# An antibody Fv against an XRE-family regulator

Target, a *Rhodocyclus* transcriptional regulator with an XRE-family HTH domain: MSSVHDRFPRLVRQLRKARGWSQEQLAEQADLNRSYVGEIERGTAAPSLQTAEKLAQALDLQLSALLAQCERSAQGAAAAHARRGVFDGYSLLSRAESKE

Starting Fv: VH: EVQLVESGGGLVQPGGSLRLSCAASGFTSDFEGFHWVRQAPGKGLEWVAAIFTITGRTYYADSVKGRFTISADTSKNTAYLQMNSLRAEDTAVYYCSRSAFGVPFPVWGQGTLVTVSS VL: DIQMTQSPSSLSASVGDRVTITCRASQDISDFLAWYQQKPGKAPKLLIYSASSLQSGVPSRFSGSRSGTDFTLTISSLQPEDFATYYCQQNLAYPWTFGQGTKVEIK

The site combines helical residues, including Leu11, Gln14, Leu15, Ala18, Gln69 and Arg72, with loop residues Trp21, Asp60, Leu61 and Gln62. Binder residues carry H: or L: for the heavy or light chain and are numbered sequentially; target residues have no prefix. All structures and binding outcomes are predictions from modelling, not measurements. Each round is compared with the reference, the best design so far.

## The light-chain edge

L:Asp28 grazes Gln14, and L:Ser50 hydrogen-bonds to Arg72. What does L:Asp28Leu + L:Ser50Gln do? Predicted affinity is about unchanged, so the starting design remains the reference. L:Gln50 bonds to Gln69 and keeps contact with Arg72, but L:Leu28 finds no partner and L:Phe32 leaves Leu15, perhaps cancelling any gain.

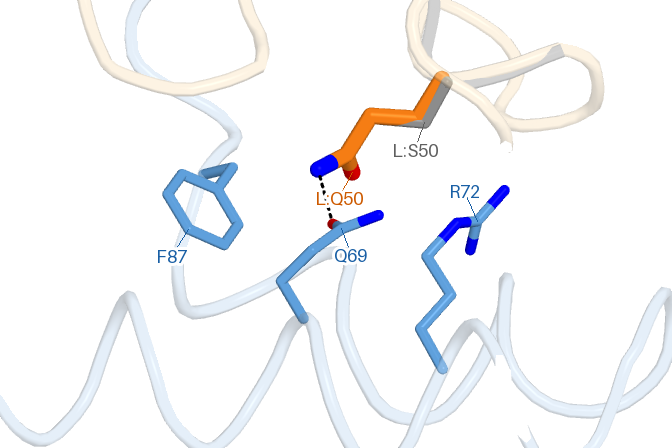
L:Ser50Gln with Gln69, Arg72 and Phe87; close-ups show old side chains gray, new ones orange and target residues blue. Dashes in these pictures mark polar contacts in a single prediction; the description keeps to bonds found in a majority of the models.

L:Asp31 has no stable partner. How does L:Asp31Tyr fare? It is predicted to strengthen binding and becomes the reference. The tyrosine lies against Arg72 and Ser73 and makes a backbone hydrogen bond with Gln69, while new bonds to Gln62, Arg72 and Arg19 form elsewhere. The ring probably helps by covering exposed helix surface.

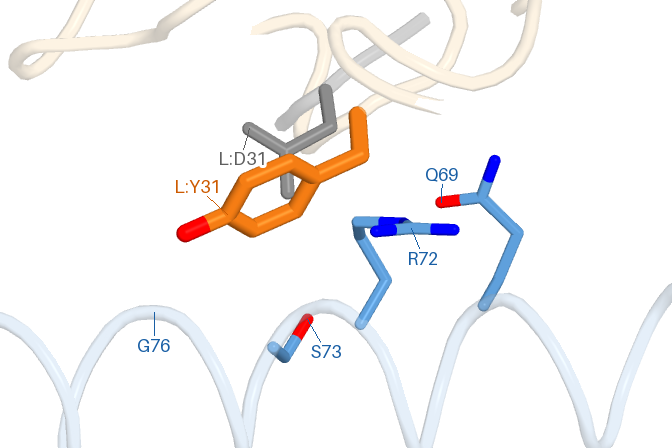
L:Asp31Tyr with Gln69, Arg72 and Ser73.

## The Asp60–Gln62 loop and the helix beyond

H:Glu32 touches Leu61 and Gln62, bonding to the latter's backbone, and H:Phe52 rests on Asp60. What follows from H:Glu32Asp + H:Phe52Gly? Predicted affinity decreases. The shorter acid keeps only Leu61, and glycine scarcely reaches Asp60. H:Ile54 settles onto the loop, apparently without repaying the lost bonds to Gln62 and Asp60.

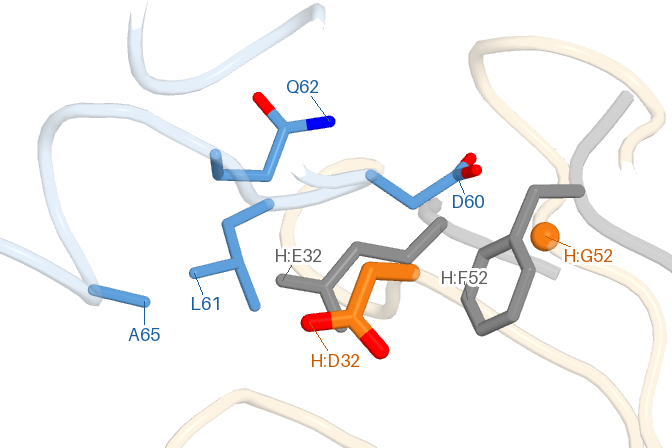
H:Glu32Asp + H:Phe52Gly with Asp60, Leu61 and Gln62.

With H:Glu32 still on that loop and L:Tyr31 against Arg72 and Ser73, what about H:Glu32Thr + L:Tyr31Asp? The pair is predicted to be severely damaging. Threonine only skims the loop, and aspartate gives up the ring's contacts. Loosening two separate patches at once may explain the size of the loss.

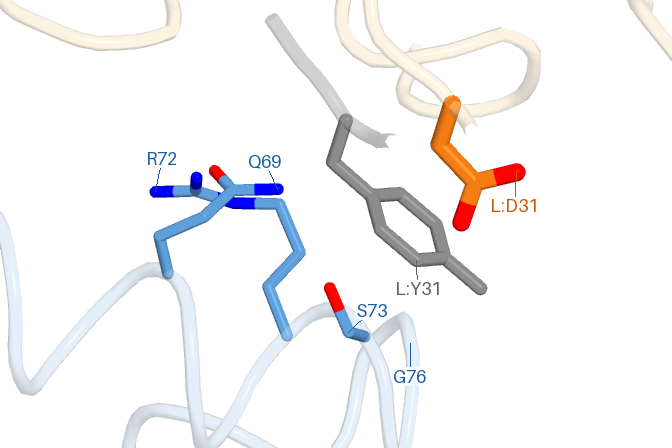
L:Tyr31Asp with Gln69, Arg72 and Ser73.

H:Pro104 makes no lasting target contact. How does H:Pro104Gly + L:Tyr31Asp, again removing the ring from Arg72 and Ser73, compare? It outperforms the reference in silico and replaces it. Neither new residue holds the target, but the binder repositions, bringing H:Ile54 onto Leu61 and Gln62 and H:Thr55 against Asp60. This design differs from the start only by H:Pro104Gly, so the glycine earns the credit, possibly by freeing the CDR-H3 backbone.

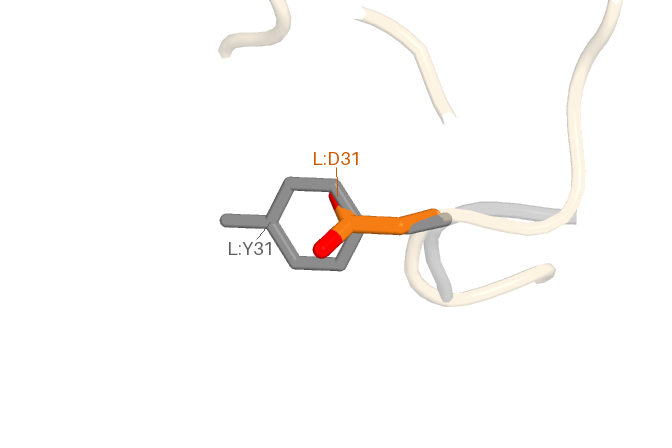
Close-up of L:Tyr31Asp, with no target residue near enough to draw.

## CDR-H1, CDR-H3 and the light-chain side chains

H:Ser29 brushes Gln62, H:Asp30 is unengaged, and H:Gly102 lies loosely by Gln69 and Arg72. What is the effect of H:Ser29Thr + H:Asp30Tyr + H:Gly102Gln? The variant is less likely to bind, by the model. Yet H:Thr29 gains a backbone bond with Gln62, H:Tyr30 meets Tyr90, Leu93 and Ser94, and H:Gln102 bonds to Gln69 and Arg72. Both H:Phe101 and L:Phe32 leave Leu11, and that lost hydrophobic contact may outweigh the additions.

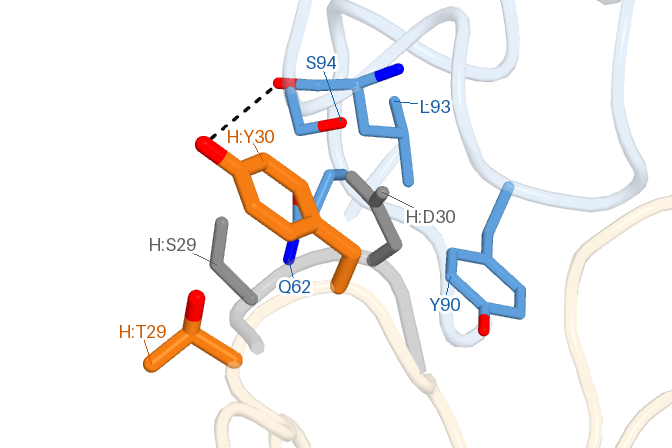
H:Ser29Thr + H:Asp30Tyr with Gln62, Tyr90, Leu93 and Ser94.

H:Val103 grazes Arg72, while L:Phe32 sits against Leu11 and Gln69. What happens with H:Val103Ile + L:Phe32Pro? Predicted affinity decreases sharply. Isoleucine adds no contact, proline only brushes Gln69, and CDR-H2 loses packing on Asp60 and Leu61. Exchanging an aromatic ring for a backbone-constraining proline is the likelier cause, though the changes are not separated.

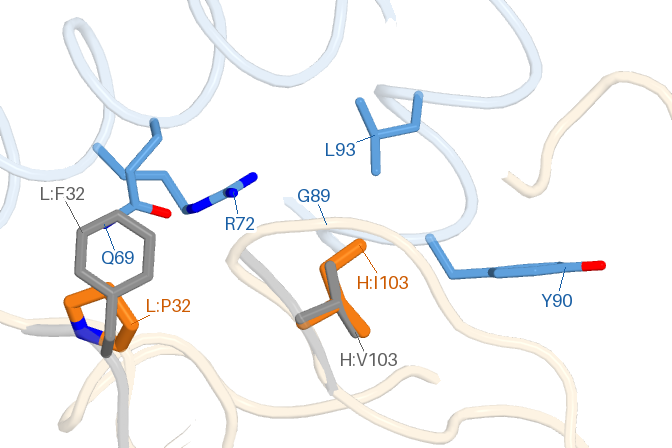
H:Val103Ile + L:Phe32Pro with Gln69, Arg72 and Tyr90.

H:Ser29 and L:Leu54 lightly touch Gln62 and Arg84 respectively, and L:Leu92 covers Gln14 and Ala18. Where does H:Ser29Gln + L:Leu54Lys + L:Leu92Pro lead? It is predicted to weaken binding greatly. The glutamine gains nothing, the lysine has no partner, and proline keeps Ala18 but loses Gln14. Reduced helix coverage and a distorted CDR-L3 are plausible reasons.

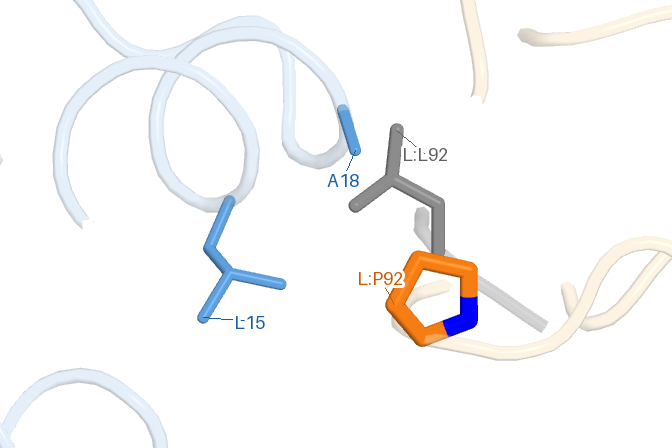
L:Leu92Pro with Leu15 and Ala18.

## Around Leu61 and Gln69

In the current reference, H:Glu32 touches Leu61, H:Phe52 touches Asp60, and H:Gly102 only skirts Gln69 and Arg72. What does H:Glu32Asp + H:Phe52Gly + H:Gly102Asn produce? Predicted affinity increases, and all three changes are carried forward. H:Asn102 bonds to Gln69, H:Asp32 keeps Leu61, and H:Ile54 closes on Asp60 with a backbone bond, perhaps using room left by the ring. The first two changes underperformed together earlier, but the background also differs, so the asparagine cannot take sole credit.

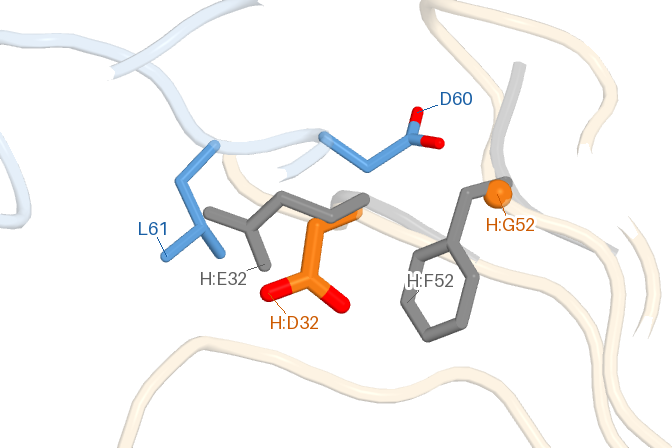
H:Glu32Asp + H:Phe52Gly with Asp60 and Leu61.

L:Phe32 now makes only faint contact with Leu11, Gln14, Leu15 and Gln69. How does L:Phe32Ser perform? It is predicted to weaken binding. Serine reaches none of them, suggesting that even a loosely seated ring usefully shields this partly hydrophobic surface.

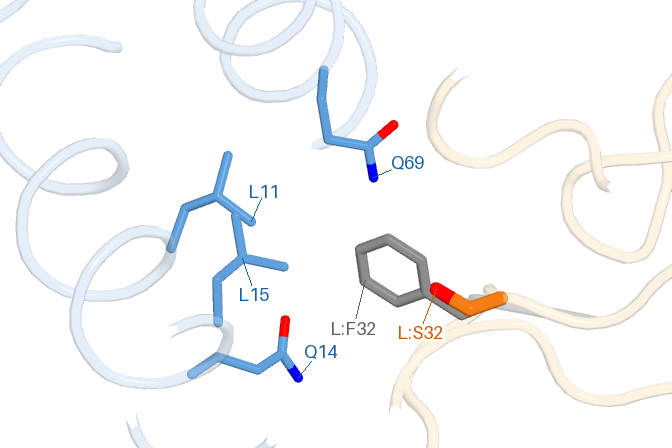
L:Phe32Ser with Leu11, Gln14, Leu15 and Gln69.

## The heavy-chain loops

H:Ser29 now has a backbone hydrogen bond with Gln62. What comes of H:Ser29Thr alone? It is predicted to be tolerated, without displacing the reference. The bond persists, as expected for one that does not need the binder's side chain.

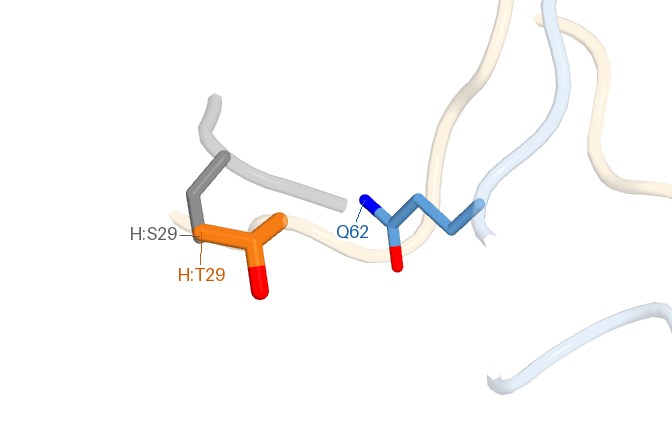
H:Ser29Thr with Gln62.

H:Gly56 is only just in contact with Asp60. Does H:Gly56Ala matter? Predicted affinity holds about steady, and the reference stays. Alanine remains peripheral, and the bond between H:Ser29 and Gln62 disappears, hinting that it contributes little.

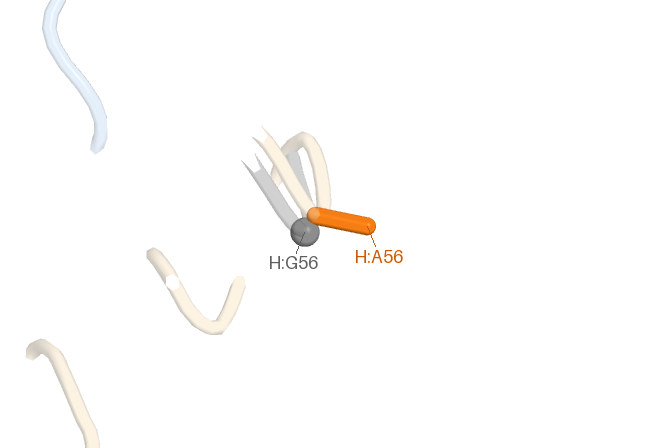
Close-up of H:Gly56Ala, with no target residue near enough to draw.

H:Asp32 touches Leu61, and L:Asp31 now bonds to Gln69. H:Arg57 lies on Trp21, bonds to Gln29 and the Ala58 backbone, and forms a salt bridge with Asp60. What results from H:Asp32Lys + H:Arg57Gln + L:Asp31His? The variant underperforms badly in silico. The model cannot place it reliably, so its contacts are unknown. Losing the arginine is a natural suspect, since glutamine is shorter and uncharged, but the other changes may share the blame.

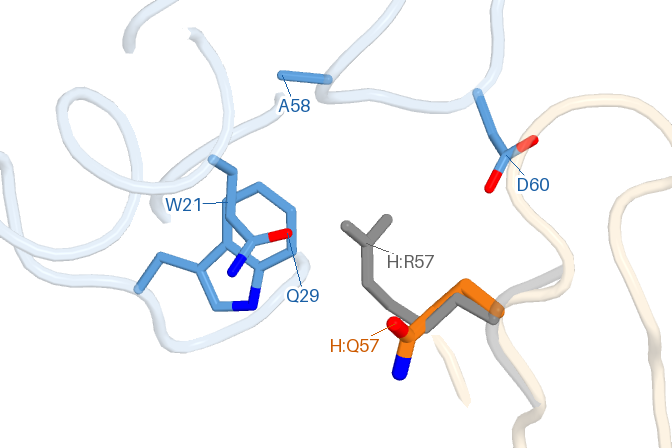
H:Arg57Gln, laid onto the reference pose, with Trp21, Gln29, Ala58 and Asp60.

H:Thr53 skims Asp60. What does H:Thr53Ile bring? Binding is predicted to stay much the same, leaving the reference in place. The binder moves, but isoleucine is equally marginal, so the hydroxyl seems dispensable.

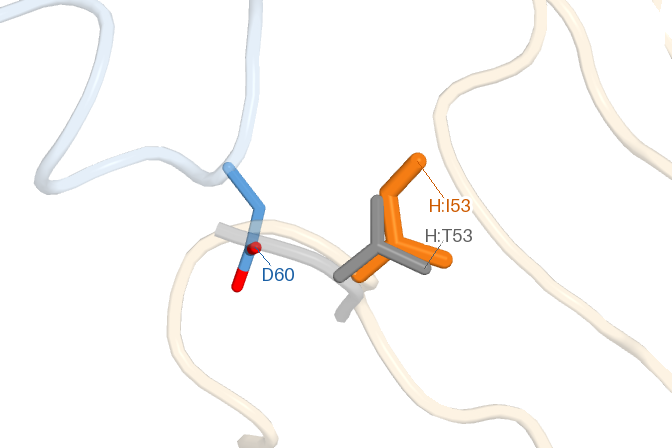
H:Thr53Ile with Asp60.

## The Gln14 helix and the Asp60 loop

L:Phe32 still sits loosely near Leu11, Gln14, Leu15 and Gln69. How does L:Phe32Tyr compare? It performs about equally in silico and is not adopted. Tyrosine lies against Gln14 and hydrogen-bonds to it. Taken with the serine result, this suggests that the ring matters more than an added polar bond.

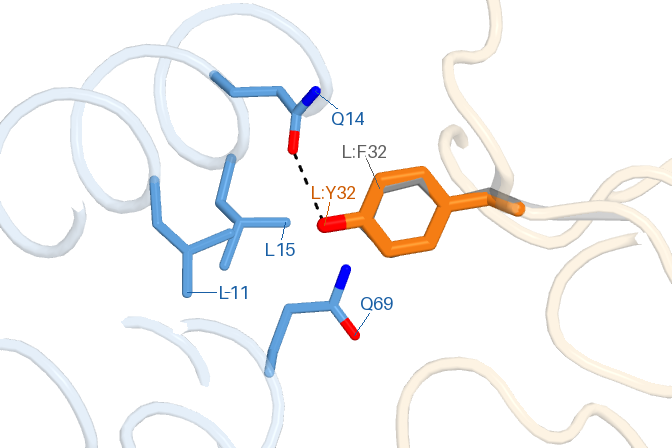
L:Phe32Tyr with Leu11, Gln14, Leu15 and Gln69.

H:Ser29 bonds to Gln62, while H:Thr55 presses against Asp60 and bonds to it through both side chain and backbone. What is the outcome of H:Ser29Asp + H:Thr55Leu? Predicted affinity decreases. Both backbone bonds survive and leucine reaches Gln57 and Ala58, but the hydroxyl bond and the H:Arg57 salt bridge are gone. Asp60 probably prefers polar partners, although the added acid could also contribute.

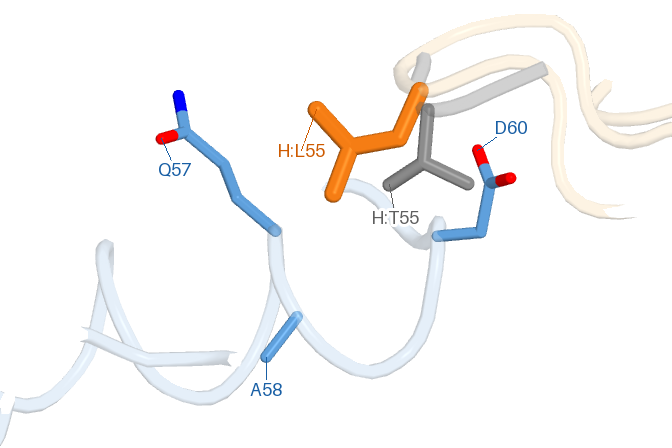
H:Thr55Leu with Gln57, Ala58 and Asp60.

## What the target wants

The best design carries H:Glu32Asp + H:Phe52Gly + H:Gly102Asn + H:Pro104Gly. Its interface is confidently modelled, and its predicted binding is far better than the start's.

Its sequence: VH: EVQLVESGGGLVQPGGSLRLSCAASGFTSDFDGFHWVRQAPGKGLEWVAAIGTITGRTYYADSVKGRFTISADTSKNTAYLQMNSLRAEDTAVYYCSRSAFNVGFPVWGQGTLVTVSS VL: DIQMTQSPSSLSASVGDRVTITCRASQDISDFLAWYQQKPGKAPKLLIYSASSLQSGVPSRFSGSRSGTDFTLTISSLQPEDFATYYCQQNLAYPWTFGQGTKVEIK

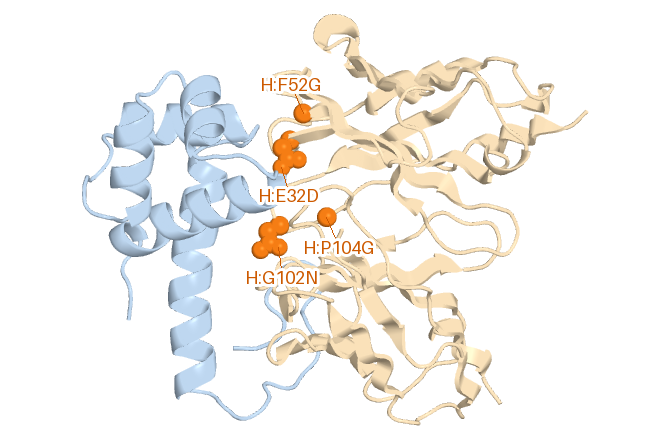
The final complex, with the target pale blue, the binder pale orange and side chains that differ from the start as orange spheres.

The predictions favor surrounding Asp60 with a positive charge and hydrogen-bond donors: H:Arg57, which also reaches Trp21, Gln29 and Ala58, the H:Thr55 hydroxyl, and the H:Ile54 backbone. Hydrophobic side chains carry the adjoining surface, with H:Ile54 on Leu61, H:Phe101 across Leu15, Leu61, Ala65 and Leu66, and L:Leu92 and L:Ala93 at Ala18. Gln69 accepts short polar partners, H:Asn102 and L:Asp31.

The model also favors glycine at H:104 and an aromatic ring at L:32, while tolerating modest changes at H:29, H:53 and H:56. It argues against serine at L:32 and, from combined changes only, against proline at L:32 or L:92 and removing Asp60's polar partners. Extra hydrogen bonds alone do not reliably raise predicted affinity, especially when existing packing is lost.